The binder covered a surface of a KTSC domain-containing protein formed by a long loop, the adjoining part of a strand, and a helix with the loop that follows it. The structures and outcomes described here were computed by a structure prediction model, and none was measured at the bench.

Target sequence: MNDENTRAPEGQTPARPDIALFPVESNQVKAIGYDSATETLAMQFKHGAGAIYHYPGVTKELHEALMAAESIGKFFGKHIKPLPFTKYAPEPVAETAQQAEEAA

Starting binder sequence: SLEEEIEREARRVAERVIRREQEKIRGLMSPEQRREVRERQERIGERMIRERVVPELLKLARISPRLYRQFLEAFELYYRNKFVRLARKIARAQ

Computed backbone of the complex, before any changes:
Amino acid sequence: MNDENTRAPEGQTPARPDIALFPVESNQVKAIGYDSATETLAMQFKHGAGAIYHYPGVTKELHEALMAAESIGKFFGKHIKPLPFTKYAPEPVAETAQQAEEAA
Amino acid sequence: SLEEEIEREARRVAERVIRREQEKIRGLMSPEQRREVRERQERIGERMIRERVVPELLKLARISPRLYRQFLEAFELYYRNKFVRLARKIARAQ
Repeated sequence: MNDENTRAPEGQTPARPDIALFPVESNQVKAIGYDSATETLAMQFKHGAGAIYHYPGVTKELHEALMAAESIGKFFGKHIKPLPFTKYAPEPVAETAQQAEEAA
Repeated sequence: SLEEEIEREARRVAERVIRREQEKIRGLMSPEQRREVRERQERIGERMIRERVVPELLKLARISPRLYRQFLEAFELYYRNKFVRLARKIARAQ
């Protein structure tokens, strides 16, 4: 028996895999990361609430081409944006979480 | 110290980038232009390493060797991109 009226609580969504993000200079893109073991590109954009996008199936060569592009934003729009992705909510500020743990 | 070891590793990465990219432009730019690119790129690298790369790698070294390596690799690719852009800018100033 399935209960389709229940919102998907945070415990039903897999946690976002950790991928180190490196800040870049771009009008659109705030930071980029890559995990070669899972062939997953991570991107964070300057607009919005800071959501993090994971693009599986991005080869090391495609990642390197993105990082070498004259315009990271244009390259993203043409070659990465059409690809399948998973959107993750931004993480809480780590300093705030650390302060809460220390107070407890 | 761990910080000094991390700084040496980041500097080795930066030096490797400069060495490899300098080789690519040897036949394309004058010795004076190549020296200017090297000098400007070295100053950019010193600032990035001190202000951003070492502080972040210190944090990641305590958390995950995998994330540490990912960040260092991202630095290498980004730093190479900055070299290429700088070399193009200097070549166009002719």

The 94-residue minibinder met this surface mainly with its third helix, assisted by its second. Each design was made from the current lead, initially the starting binder, and compared with it. Substitutions were carried forward only where stated.

## Design 1: p.Phe71Leu + p.Arg85Leu

In the binder's third helix, Phe71 lay against target Ala20, Leu21 and Phe22, while Arg85 hydrogen-bonded to the backbone of target Ala69 and Glu70. The design was predicted to bind more weakly. Leu71 no longer reached Leu21, Leu85 touched Glu70 without the hydrogen bonds, and binder Leu67 lost target Ala20. Removing the ring may have loosened packing along the loop, though the two effects could not be separated.

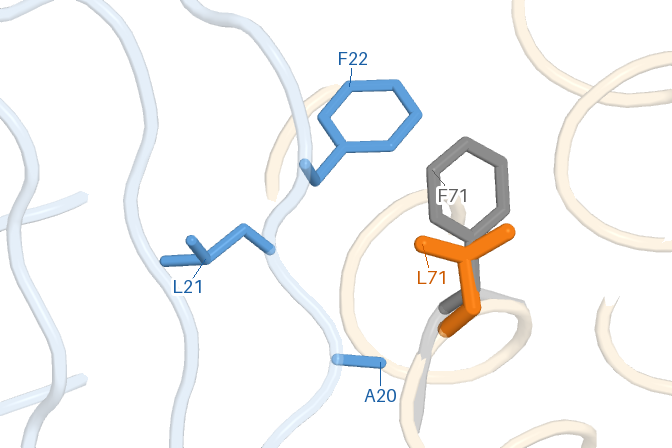
The p.Phe71Leu site, with the old side chain gray, the new one orange, and target Ala20, Leu21 and Phe22 blue. Throughout, dashed lines are the polar contacts of just the one model drawn; the description keeps to bonds found in a majority of the models.

## Design 2: p.Leu67Val

Binder Leu67, early in the third helix, rested on target Asp18, Ile19 and Ala20. With valine there, predicted binding was weaker. Val67 kept Asp18 and Ala20 but missed Ile19, probably because it was too short to span this stretch of loop.

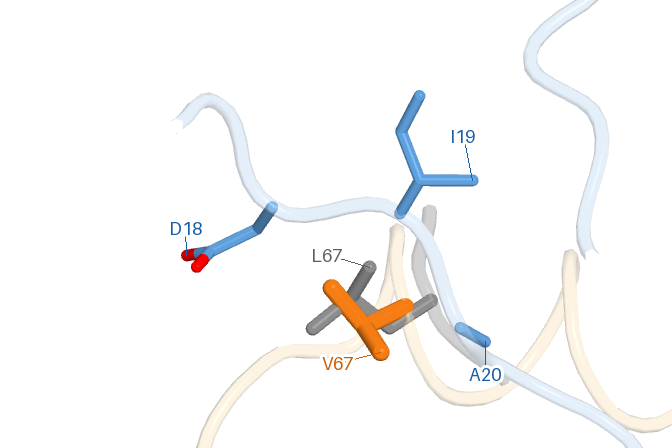
The p.Leu67Val site beside target Asp18, Ile19 and Ala20.

## Design 3: p.Leu77Tyr

Midway along the third helix, binder Leu77 met Glu64 and Met67 of the target helix. The tyrosine variant was predicted to bind far more weakly. It could not be placed reliably on the target, which suggested that a bulky, rigid ring fitted this spot poorly.

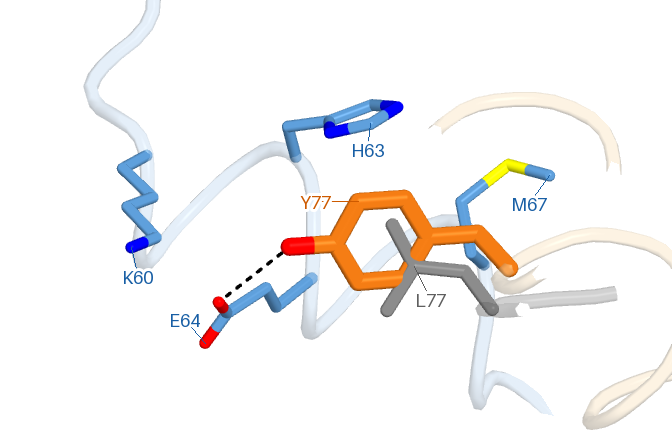
The p.Leu77Tyr site with target Lys60, His63, Glu64 and Met67.

## Design 4: p.Arg85Tyr

Binder Arg85 leaned on target Glu70 and donated hydrogen bonds to the backbone there and at Ala69. Predicted binding was essentially unchanged. Tyr85 made no lasting target contact, so the arginine's interactions apparently contributed little. By inference, p.Phe71Leu was the likelier cause of the loss in design 1.

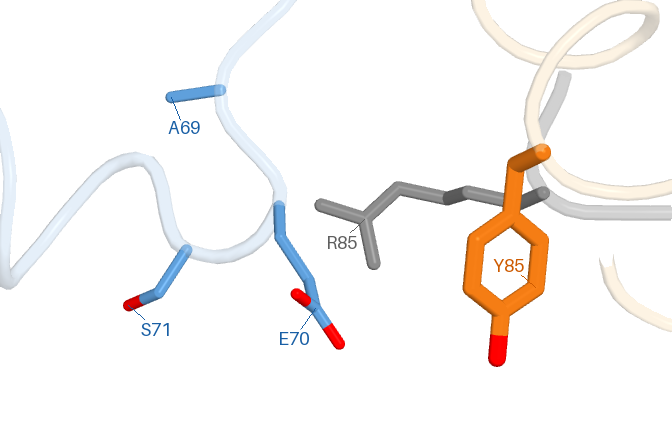
The p.Arg85Tyr site near target Ala69, Glu70 and Ser71.

## Design 5: p.Leu86Val

Binder Leu86, late in the third helix, had no consistent contact with the target. This design was predicted to bind more tightly and became the current lead. Val86 also stayed off the target, leaving the gain unexplained by contacts.

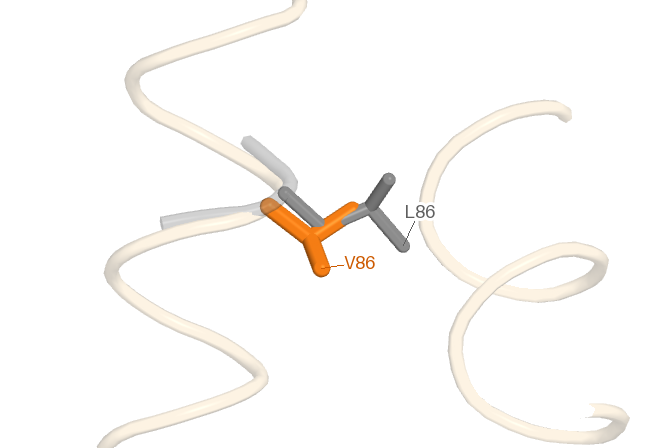
The p.Leu86Val site, with no target residue near enough to draw.

## Design 6: p.Leu77Val + p.Arg88Leu

Binder Leu77 sat against target Glu64 and Met67, whereas Arg88, farther along the same helix, had no regular target partner. Much weaker binding was predicted for the pair. Val77 retained only Met67, and Leu88 stayed outside the interface. The shorter reach at position 77 was the plausible cause, although an indirect effect of Leu88 remained possible.

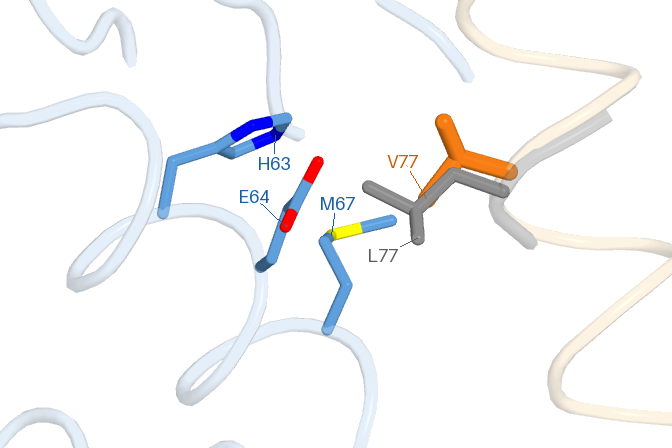
The p.Leu77Val site facing target His63, Glu64 and Met67.

## Design 7: p.Phe75Leu

The ring of binder Phe75, in the third helix, touched target Phe22. Exchanging it for leucine weakened predicted binding sharply. No dependable bound arrangement emerged. Since leucine is also hydrophobic, the size or flat aromatic face of phenylalanine probably mattered.

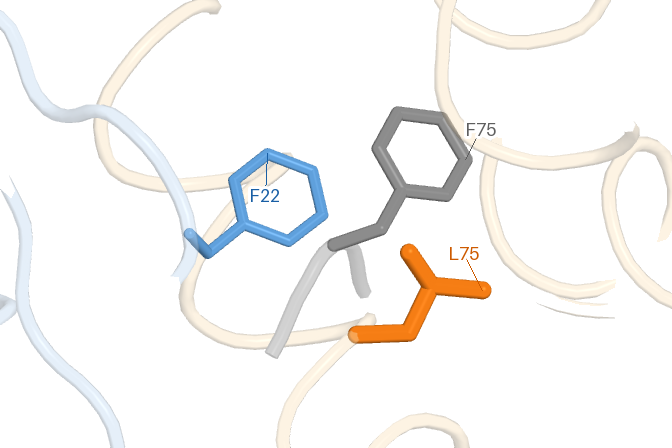
The p.Phe75Leu site next to target Phe22.

## Design 8: p.Lys59His + p.Leu77Arg

Lys59, in the binder's second helix, made no stable target contact, while Leu77 lay on target Glu64 and Met67. This combination was expected to bind far more weakly. His59 stayed clear, Arg77 touched target His63 and Met67, and binder Tyr78 traded its hydrogen bond to the backbone of target Glu25 for another hydrogen bond and packing with that residue. Arginine formed no salt bridge with Glu64, and its long, charged chain may have suited the site poorly, though it was not tested alone.

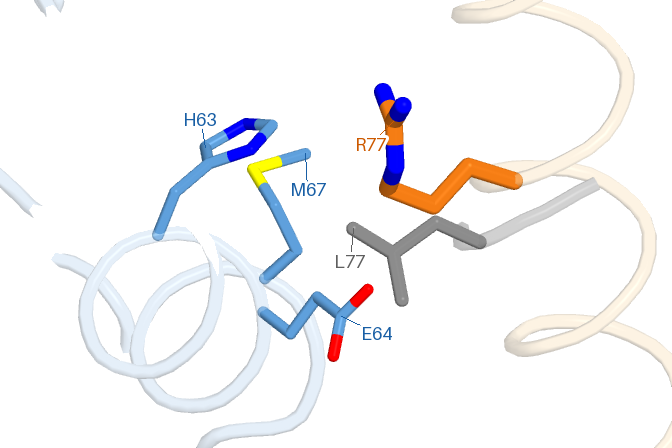
The p.Leu77Arg site with target His63, Glu64 and Met67.

## Design 9: p.Asn81Val

In the current lead, Asn81 of the third helix touched target Met67 and Ala68 and hydrogen-bonded to the Met67 backbone. Predicted binding tightened, and the substitution was carried forward. Val81 kept both neighbors without the hydrogen bond. A small nonpolar side chain may have matched them better, since burying an amide means giving up favorable interactions with water.

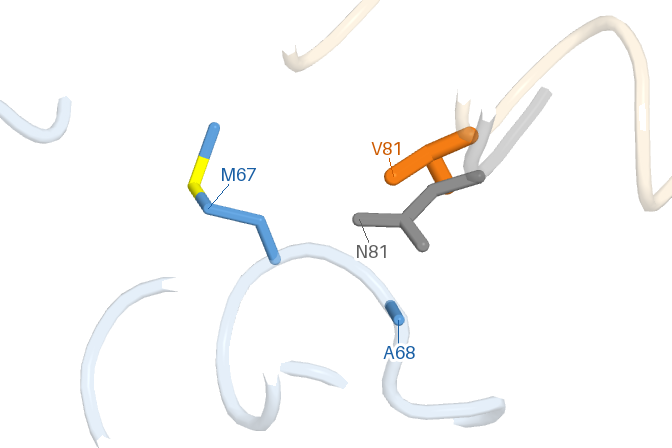
The p.Asn81Val site against target Met67 and Ala68.

## Design 10: p.Leu67Pro + p.Lys82Gln

Binder Leu67 covered target Asp18, Ile19 and Ala20, and binder Lys82 formed a salt bridge with target Glu25. The variant was predicted to bind much more weakly. Pro67 reached only Asp18, Gln82 found no lasting partner, and the binder shifted. Its Arg66 lost a hydrogen bond to the Asp18 backbone, while its Gln70 gained one to target Asp35. Proline's tendency to distort helices and the missing charge pair could both have contributed.

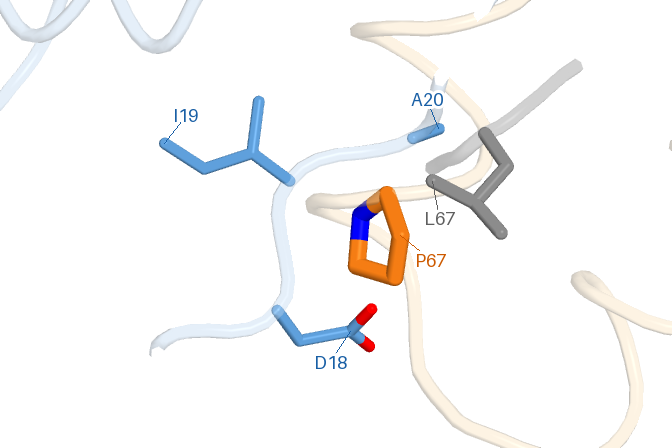
The p.Leu67Pro site alongside target Asp18, Ile19 and Ala20.

## Design 11: p.Gln41Ala + p.Arg80Asn

Gln41, in the binder's second helix, lay outside the interface, and Arg80, in its third, only grazed target Glu64. Tighter binding was predicted, so both substitutions joined the current lead. Neither new residue held a target contact. Alanine generally favors helices, but the contacts did not explain the gain, and neither substitution could be credited alone.

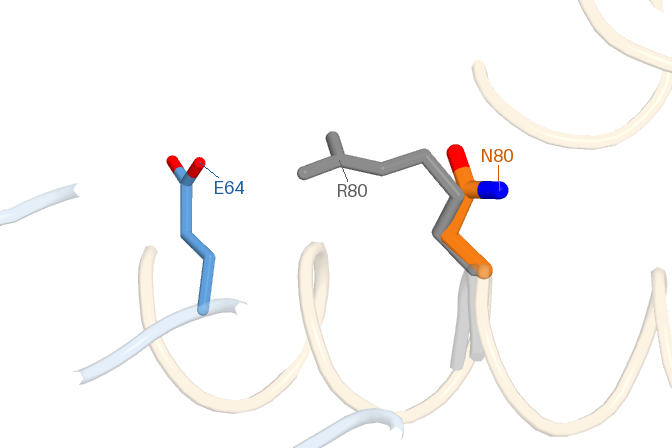
The p.Arg80Asn site near target Glu64.

## Design 12: p.Phe71Tyr

Binder Phe71 now lay along target Ala20, Leu21, Phe22 and Pro23. Adding a hydroxyl left predicted binding about the same. Tyr71 kept all these contacts, consistent with the shared aromatic ring doing the packing.

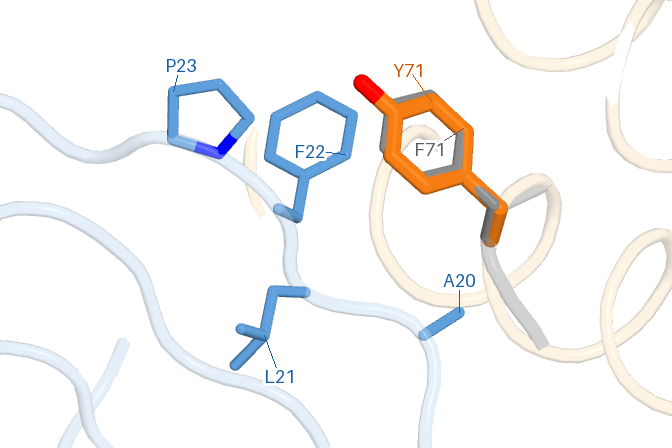
The p.Phe71Tyr site with target Ala20, Leu21, Phe22 and Pro23.

## Design 13: p.Tyr78Val

From the third helix, binder Tyr78 bridged the target's loop and helix, touching Phe22, Val24 and Met67 and hydrogen-bonding to the Glu25 backbone. The valine design was predicted to bind more weakly. Only the Phe22 contact survived, presumably because valine lacked both the reach and the hydroxyl.

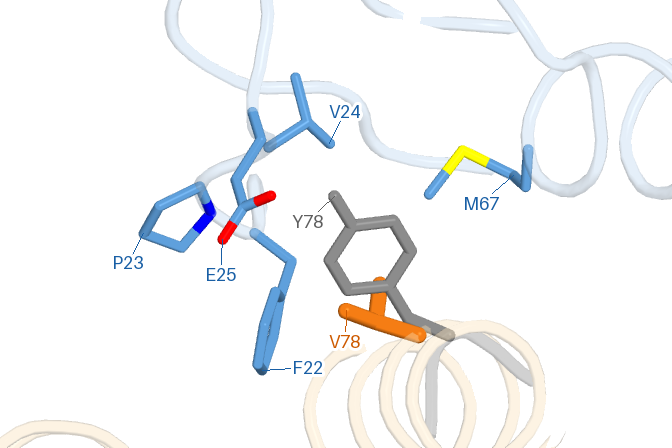
The p.Tyr78Val site among target Phe22, Pro23, Val24, Glu25 and Met67.

## Design 14: p.Val13Ile + p.Arg38Glu

Neither Val13, in the binder's first helix, nor Arg38, in its second, consistently touched the target. The substitutions made no appreciable difference to predicted binding. Ile13 and Glu38 also lay outside the interface, which may explain why even a charge reversal was tolerated.

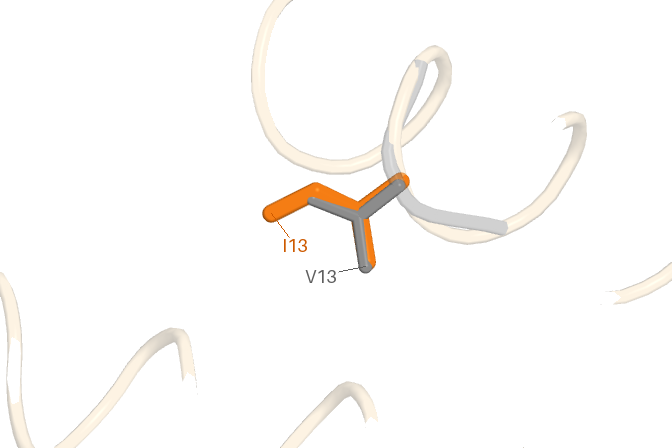
The p.Val13Ile site, with no target residue close enough to show.

## Design 15: p.Leu67Tyr + p.Arg85Val

Binder Leu67 contacted target Asp18, Ile19 and Ala20, and binder Arg85 hydrogen-bonded to the backbone of target Ala69. Predicted binding fell steeply. The variant's position on the target was too uncertain to assign contacts. Because Arg85 had been replaceable in design 4, crowding by Tyr67 was the stronger suspect, though valine might have added to the cost.

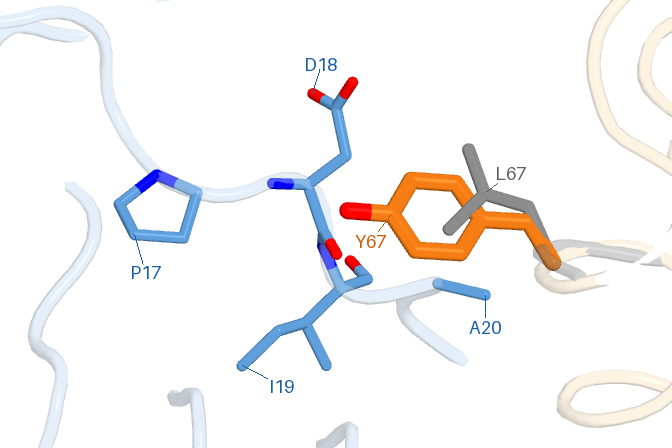
The p.Leu67Tyr site with target Pro17, Asp18, Ile19 and Ala20, the variant superimposed on the earlier design's pose.

## Design 16: p.Leu60Met

Leu60, in the binder's second helix, just brushed target Ala20. The methionine variant was predicted to bind about as tightly as the current lead. Met60 settled against Ala20, but fuller contact with so small a side chain seemed to offer little.

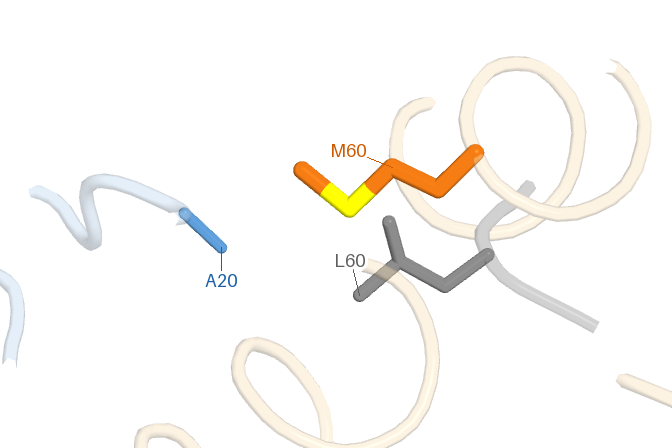
The p.Leu60Met site beside target Ala20.

## Design 17: p.Lys82Asn

The positive charge of binder Lys82 paired with target Glu25. With asparagine in its place, far weaker binding was predicted. Asn82 made no persistent target contact, and binder Phe71 lost target Pro23. This single substitution pointed to the salt bridge as important, in keeping with design 10, where neutral glutamine had also failed to engage Glu25.

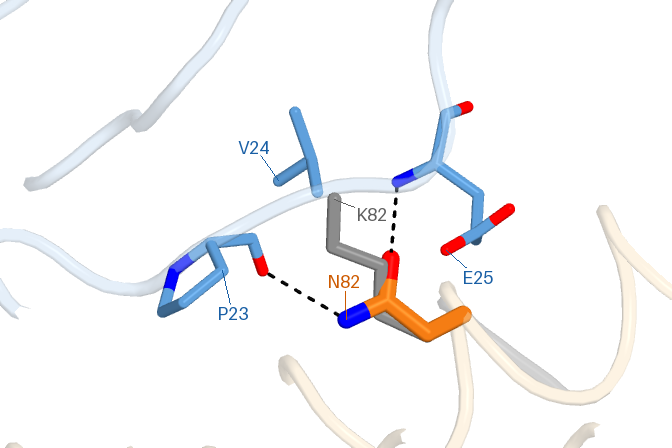
The p.Lys82Asn site with target Pro23, Val24 and Glu25, the old binder superimposed on the new pose.

## Design 18: p.Tyr78Leu

Binder Tyr78 nestled against target Phe22, Val24 and Met67, with a hydrogen bond to the Glu25 backbone. Leucine was predicted to make binding much weaker. Leu78 kept Phe22 and Met67 but lost Val24 and the hydrogen bond, and binder Arg52 parted from target Pro23. Both replacements at this position suggested a need for tyrosine's ring and hydroxyl, although the contacts did not clearly show why leucine fared worse than valine.

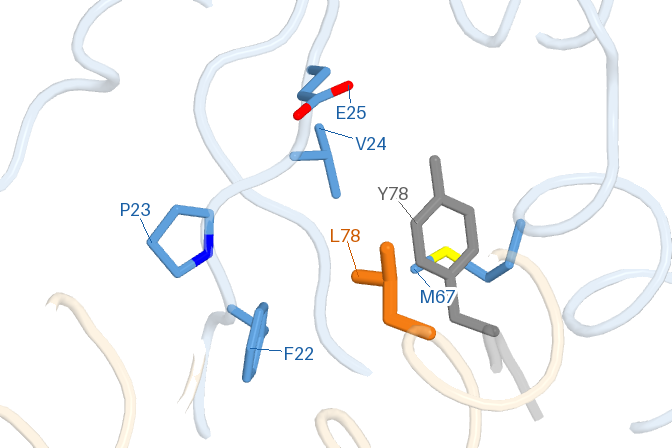
The p.Tyr78Leu site amid target Phe22, Pro23, Val24, Glu25 and Met67.

## The resulting binder

The best overall was design 11, carrying p.Gln41Ala + p.Arg80Asn + p.Asn81Val + p.Leu86Val. It was predicted to bind far more tightly than the starting binder, and its interface was modelled with confidence.

Final binder sequence: SLEEEIEREARRVAERVIRREQEKIRGLMSPEQRREVRERAERIGERMIRERVVPELLKLARISPRLYRQFLEAFELYYNVKFVRVARKIARAQ

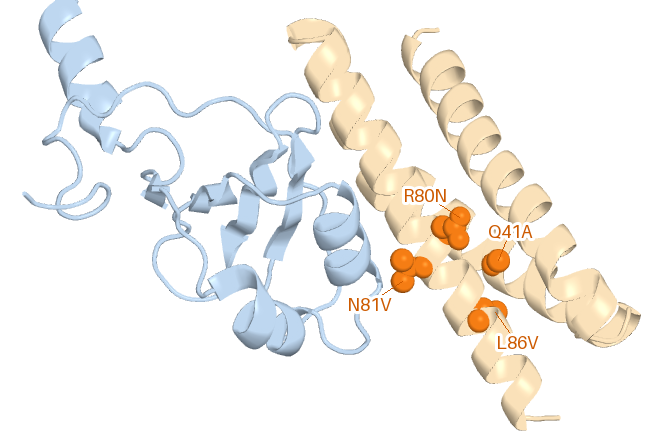
The whole final complex, with the target pale blue, the binder pale orange, and side chains that differ from the start as orange spheres.

## What the target wanted

The predictions favored an aromatic cluster around target Phe22: phenylalanine or tyrosine at binder position 71, phenylalanine at 75, and tyrosine at 78, which also reached the target's Met67 and Glu25 backbone. Binder Met48, Val53 and Ala74 surrounded the same phenylalanine but were never varied. On either side, leucine was preferred at binder position 67, along the target loop, and at 77, against the target helix. Lysine at 82 supplied a positive charge for target Glu25, and a small nonpolar valine at 81 suited target Ala68.

Binder positions 60 and 85 looked more permissive, accepting methionine and tyrosine respectively. Val86 and the pairing of Ala41 with Asn80 were favored for reasons the contacts did not reveal.

The predictions argued against replacing the binder's interface rings with aliphatic side chains, removing the charge at 82, or putting shorter or bulkier residues at 67 and 77. Proline at 67 and arginine at 77 also looked best avoided, although these, like Leu71, Tyr67 and Val77, were seen only alongside a second substitution.